Scientist: The target is a bacterial cupin, or possibly one domain of it. Its sequence is: MRITRKGEFPGFPGSPDNFTGDVTFTDIYMTDEPGRIVGGTVKFSAGARTHWHSHPFGQILIVTEGTGWTQCEGQERVEINEGDIITCPSDIRHWHGATSATGMTHIAVAEGIDGAYADWQEPVTDEQYLN

The starting nanobody is: QVQLVESGGGLVQAGDSLRLSCAASGLPAPAFVMGWFRQAPGREREFVASIYYIGVTTYGTDSVKGRFAISRDNAKNTMYLQMNSLKPEDTAVYYCAARYFPNNVKDMKYWGQGTQVTVSS

Backbone model:
């Protein structure tokens, strides 16, 4: 059994290859082999968001603080709020992040195959983001 | 400037143990994942083991499992590979590798210069 105590994790910045704006992973969680669960607590500053991406087995988001936006390709951008649980379907392009006005924090959990849990693609343009 | 410096290689006899170390410096944060790879002459580089900041470990082949143990000291930003019951087939240059960002862990960004491990029969 492995326990990560509050404050023990130093935080890691989100890669500019995968995120726009200021993003921090404040926690990371993974199951050991043969488990395939990968997750993190991700803090987005106002205006920050993921690039477009998809997950082979989908993704669950749980908003723990603030207000954000999310969008699946071909659908309207929607607001997500503290306490909301979002289930993102497998292999559908989507993005998520904070609103332009306020920050947002969510838990993200996905399932990986051979260490691959996401297919990261192009940035979400300001036009797409502000819709 | 990011640097990965391996140490602990050498010449040993079959059945012996060695402990490799890799010290990382120059990263803006501790490395998210660190790993060991090895390359024997005339062969492609082979994945040996990796360890995430949170302590999750992955091993490459069944012949490595049970004989090798990867660990890390996050305070020192240092990774170790304990190699027990060494065999001549373990002879290779062992490379430390690291990735700083949490996303997309399949590509290691930083590599050390390597340390030679030679196991005589």

Where does it sit?

Colleague: Against a patch of strands and loops that includes target Phe9, Phe12, Ile28 and Met30. Numbering runs sequentially along each chain, without an antibody scheme. All structures and outcomes here are computed predictions judged at the interface, not measurements.

Scientist: What does binder Val105 to Tyr do in CDR3?

Colleague: It comes out ahead in the prediction and is carried forward. Valine grazes target Gly115, whereas tyrosine grazes Asp114. The benefit may be indirect: binder Asn104 gains a hydrogen bond to the target's Gly115 backbone, and binder Lys65 a salt bridge with target Glu33.

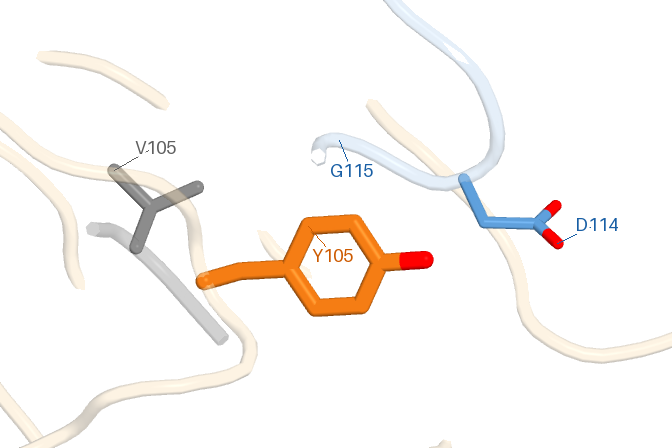
Val105 to Tyr, with the old side chain gray, the new one orange and target Asp114 and Gly115 blue. Throughout, dashed lines are the polar contacts of just the one model drawn; some don't hold up in repeat predictions, and the text doesn't count them.

Scientist: What about Thr58 to Glu, Phe101 to Leu and Asn103 to His together?

Colleague: That trial falls behind the best design so far in the prediction. Glu58 puts a negative charge near target Glu33, Leu101 covers less of the target's Pro13 to Pro16 loop, and position 103 stays peripheral. Repulsion and lost packing are both plausible causes.

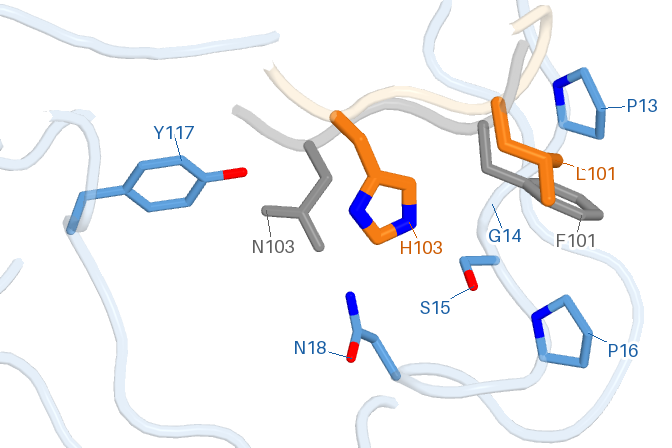
Phe101 to Leu and Asn103 to His, with target Pro13 through Pro16, Asn18 and Tyr117.

Scientist: And Ala31 to Pro, Tyr52 to Lys and Thr58 to Leu?

Colleague: The combination is far inferior by the score. Beforehand, Tyr52 rests on target Met30, while Ala31 and Thr58 skim target Phe12 and Glu33. Afterward the nanobody cannot be placed reliably, so contacts cannot identify the cause.

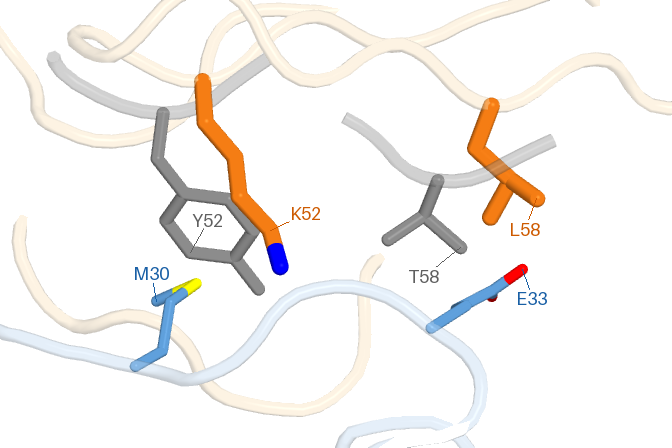
Tyr52 to Lys and Thr58 to Leu, with target Met30 and Glu33.

Scientist: How does Pro102 to Gly fare in CDR3?

Colleague: It is expected to hurt. Proline lies against target Phe12 and Phe25, while glycine only brushes Asn18 and Tyr117. In this pose, the ring probably supplies useful nonpolar contact.

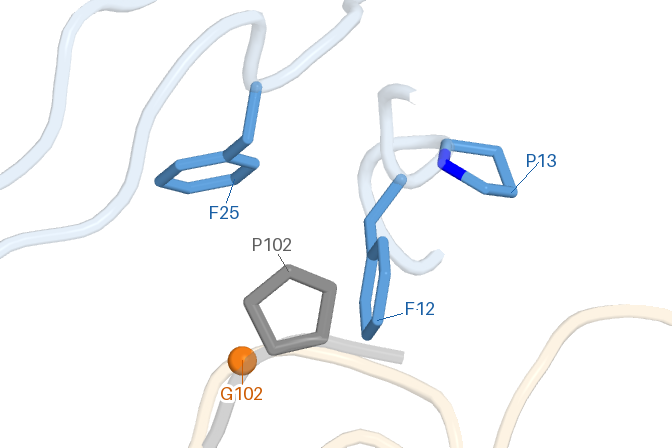
Pro102 to Gly, with target Phe12, Pro13 and Phe25.

Scientist: What about Phe32 to Trp in CDR1?

Colleague: It gives a poorer predicted binder. Tryptophan keeps target Phe12 and Ile28 and adds Met30, but binder Phe101 moves off target Pro13 and Gly14, and binder Lys65 loses its salt bridge. The larger ring may displace its neighbours.

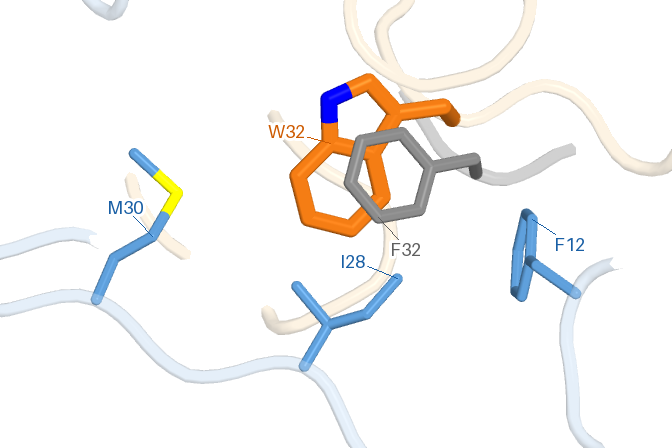
Phe32 to Trp, with target Phe12, Ile28 and Met30.

Scientist: And Tyr53 to Met in CDR2?

Colleague: The prediction puts it behind. Tyrosine spans target Phe9, Pro10 and Phe12, and methionine loses Pro10. A flat aromatic face probably suits this cluster of rings better than a flexible chain.

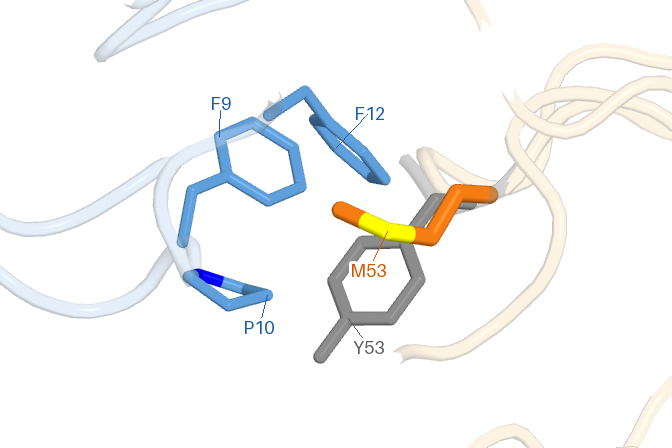
Tyr53 to Met, with target Phe9, Pro10 and Phe12.

Scientist: What does Thr58 to Ala do?

Colleague: It is about level by the score, and threonine stays. Either residue only grazes target Glu33, suggesting that the hydroxyl contributes little here.

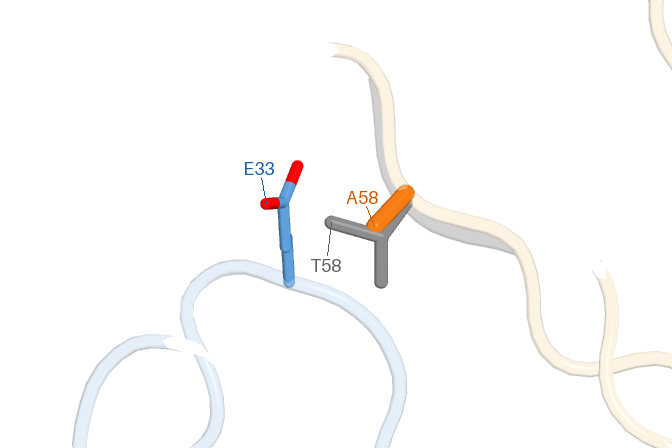
Thr58 to Ala, with target Glu33.

Scientist: How about Ile54 to Thr in CDR2?

Colleague: That replacement is expected to hurt greatly. Isoleucine nestles among target Phe9, Ile28, Tyr29 and Met30. Threonine keeps the backbone hydrogen bond to target Arg2 but retains only Ile28 from that patch, probably because it is smaller and more polar.

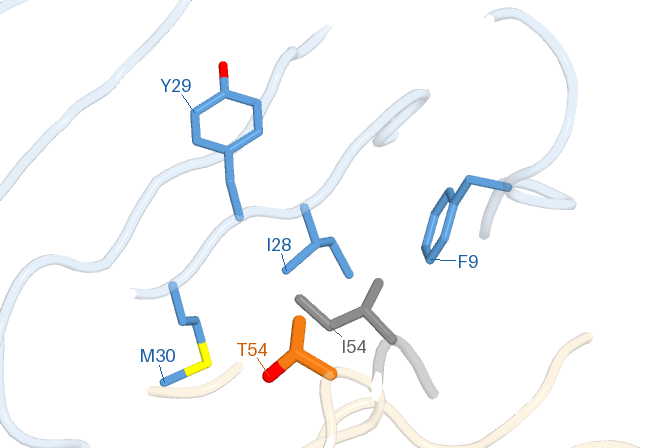
Ile54 to Thr, with target Phe9, Ile28, Tyr29 and Met30.

Scientist: And nearby Val56 to Leu?

Colleague: It is inferior by the score. Leucine keeps target Met30 and reaches Asp32, but binder Ile54 loses target Ile28. The extra bulk may disturb a more valuable contact next door.

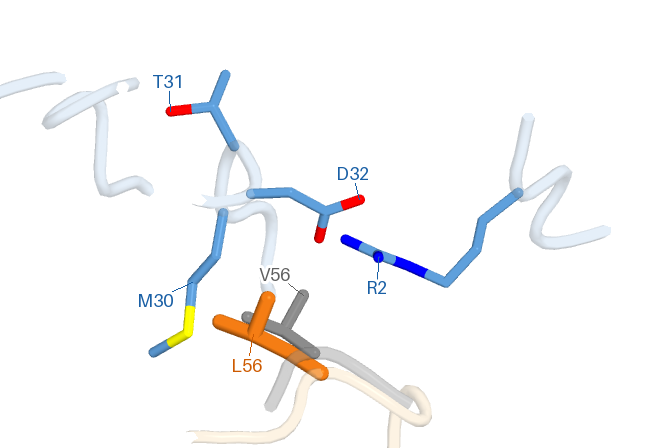
Val56 to Leu, with target Arg2, Met30, Thr31 and Asp32.

Scientist: What happens with Pro28 to Thr in the binder's CDR1?

Colleague: It comes out behind in the prediction. Neither residue has a stable contact with the target, so direct contacts do not explain it. Binder Phe101 leaves target Pro13, Gly14 and Ser15, perhaps through altered loop shape.

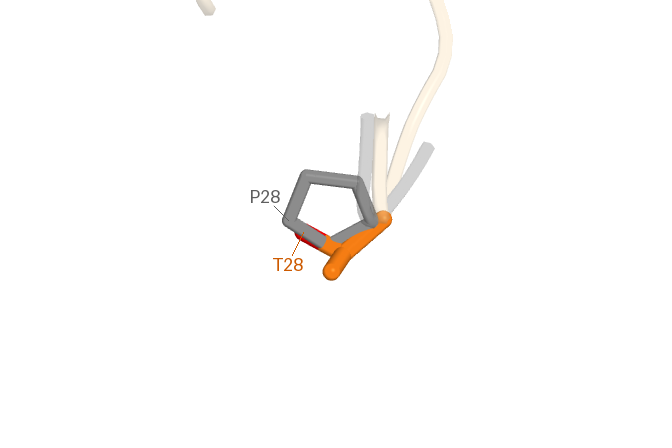
Pro28 to Thr, with no target residue near enough to draw.

Scientist: What about Ile54 to Asn?

Colleague: The result is a far poorer predicted binder. Asparagine gives up isoleucine's hydrophobic packing and backbone hydrogen bond, merely brushing target Arg2, and the nanobody shifts. As with threonine, a polar side chain seems ill suited to this patch.

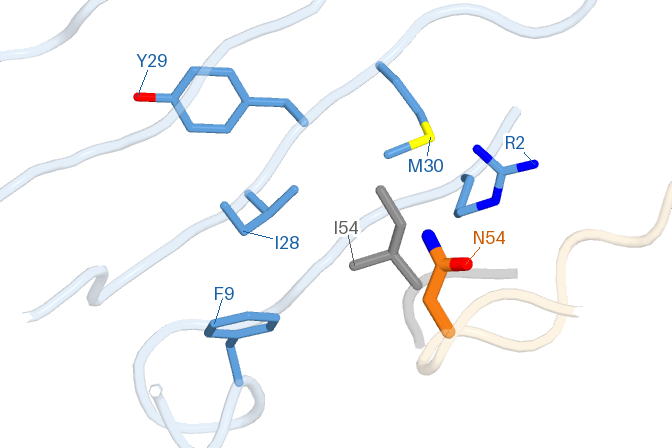
Ile54 to Asn, with target Arg2, Phe9, Ile28, Tyr29 and Met30.

Scientist: And Tyr52 to Met in CDR2?

Colleague: It is expected to hurt. Methionine still meets target Met30, but binder Ile54 loses that residue and binder Lys65 loses its salt bridge. Tyrosine may help position the surrounding interface.

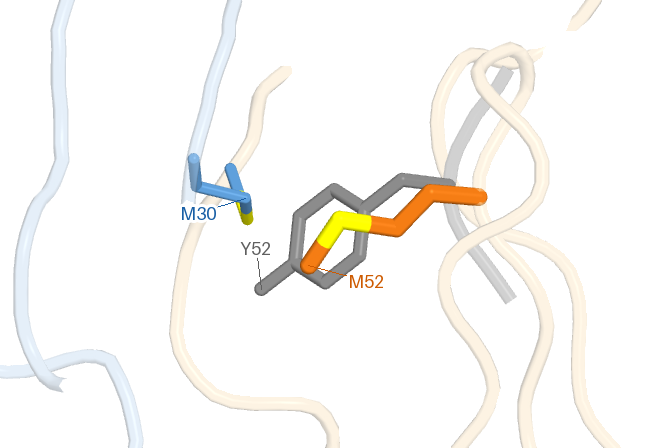
Tyr52 to Met, with target Met30.

Scientist: How does Tyr52 to His do?

Colleague: It falls far behind the best design so far in the prediction. Histidine keeps target Met30 and adds Ile28, while binder Pro102 loses target Phe12. Those changes hardly explain so large a drop, though a smaller, more polar ring may suit this surface poorly.

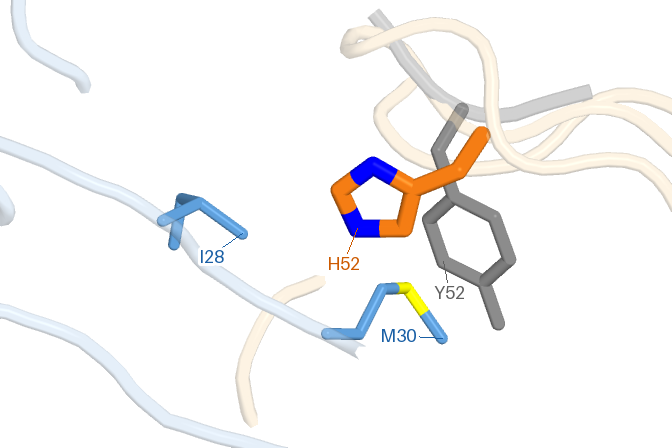
Tyr52 to His, with target Ile28 and Met30.

Scientist: What of Tyr52 to Asn, Tyr53 to Gln and Asn104 to Met together?

Colleague: By the score, that trial is far inferior. Asn52 keeps target Met30, but Gln53 trades target Pro10 and Phe12 for Ile28. Met104 meets target Ala116 and loses the hydrogen bond to Gly115. Removing both aromatic rings may matter, but the replacements cannot be judged separately.

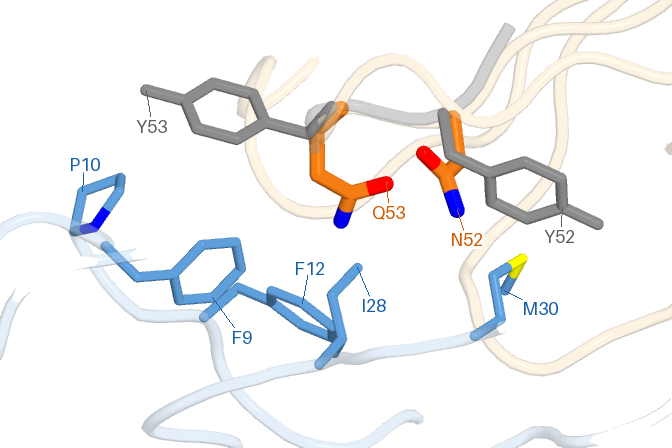
Tyr53 to Gln and Tyr52 to Asn, with target Phe9, Pro10, Phe12, Ile28 and Met30.

Scientist: And Pro30 to Ala, Asn103 to Tyr and Lys106 to Arg?

Colleague: They give a better predicted binder, and all are carried forward. In CDR1, Pro30 only skims target Phe12, whereas Ala30 settles against Phe9 and Pro10. In CDR3, position 103 remains in light contact with target Asn18, and Arg106 keeps lysine's contacts with target Asp114 while adding a salt bridge.

The pose also shifts. Target Phe12 passes from binder Phe32 and Tyr53 to Ala31 and Tyr100, and Tyr100 gains a hydrogen bond to the target's Pro13 backbone. Repacking and charge pairing may both help, but no single replacement can take the credit.

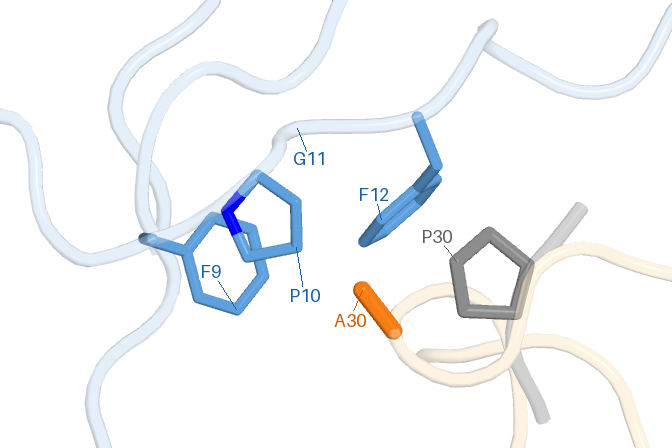
Pro30 to Ala, with the old binder laid onto the new pose beside target Phe9 through Phe12.

Scientist: What does Pro102 to Phe do in that design?

Colleague: It is inferior by the score. Proline rests on target Tyr117, while phenylalanine reaches Phe12, Asn18, Phe19 and Phe25. However, binder Tyr100 loses target Phe12 and its hydrogen bond, and binder Phe101 loses target Phe25. The new ring appears to compete with its neighbours.

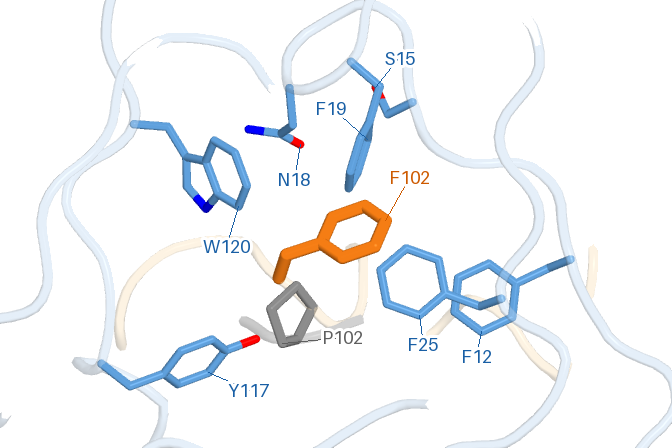
Pro102 to Phe, with target residues including Phe12, Asn18, Phe19, Phe25 and Tyr117.

Scientist: And Pro102 to Gly on the best design so far?

Colleague: Here it comes out ahead in the prediction and is kept. Proline's packing against target Tyr117 gives way to light contact with Gly115, Ala116 and Tyr117. Binder Tyr105 gains packing against target Asp114, although binder Arg106 loses its hydrogen bond to that residue's backbone.

The same replacement is expected to hurt in the earlier pose, where proline covers target Phe12 and Phe25. With binder Tyr100 and Phe101 now covering them, glycine's flexibility may let CDR3 settle at little cost.

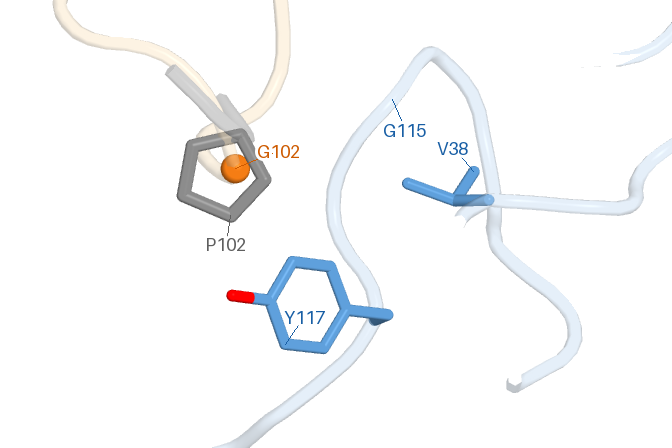
Pro102 to Gly, with target Val38, Gly115 and Tyr117.

Scientist: Which design is best overall?

Colleague: The one combining Pro30 to Ala, Pro102 to Gly, Asn103 to Tyr, Val105 to Tyr and Lys106 to Arg. It is a far better predicted binder than the start, with a confidently modelled interface. Its sequence is: QVQLVESGGGLVQAGDSLRLSCAASGLPAAAFVMGWFRQAPGREREFVASIYYIGVTTYGTDSVKGRFAISRDNAKNTMYLQMNSLKPEDTAVYYCAARYFGYNYRDMKYWGQGTQVTVSS

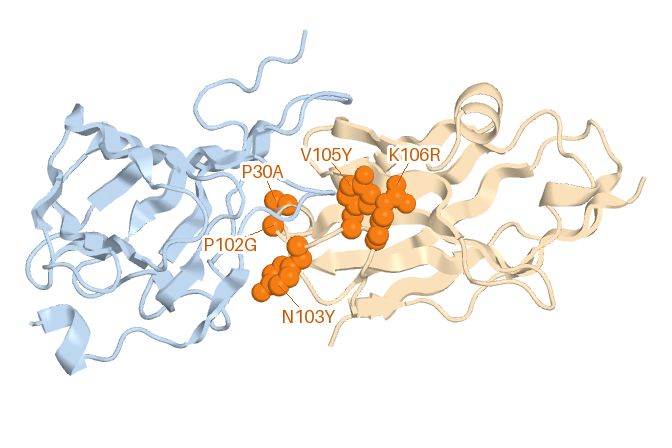
The final complex, with the target pale blue, the binder pale orange and side chains that differ from the start as orange spheres.

Scientist: So what does this target want from a binder?

Colleague: The predictions favor a hydrophobic, aromatic CDR2: Ile54 among target Phe9, Ile28, Tyr29 and Met30, Tyr52 and a compact Val56 on target Met30, and Tyr53 on target Phe9 and Pro10. In CDR1, small Ala30 and Ala31 lie against the target's Phe9 to Phe12 loop.

In the favored CDR3, aromatic Tyr100 and Phe101 share target Phe12, with Phe101 extending to target Phe25, Ile28 and Val38. Binder Tyr103 hydrogen bonds to target Asn18, while Tyr105 and positively charged Arg106 engage target Asp114.

The predictions argue against small polar residues at binder position 54, replacing the tyrosines at 52 and 53 or the proline at 28, and adding bulk at 32, 56 or 102. They favor glycine at 102 only in the later pose, where neighbouring rings already cover the target's aromatic patch.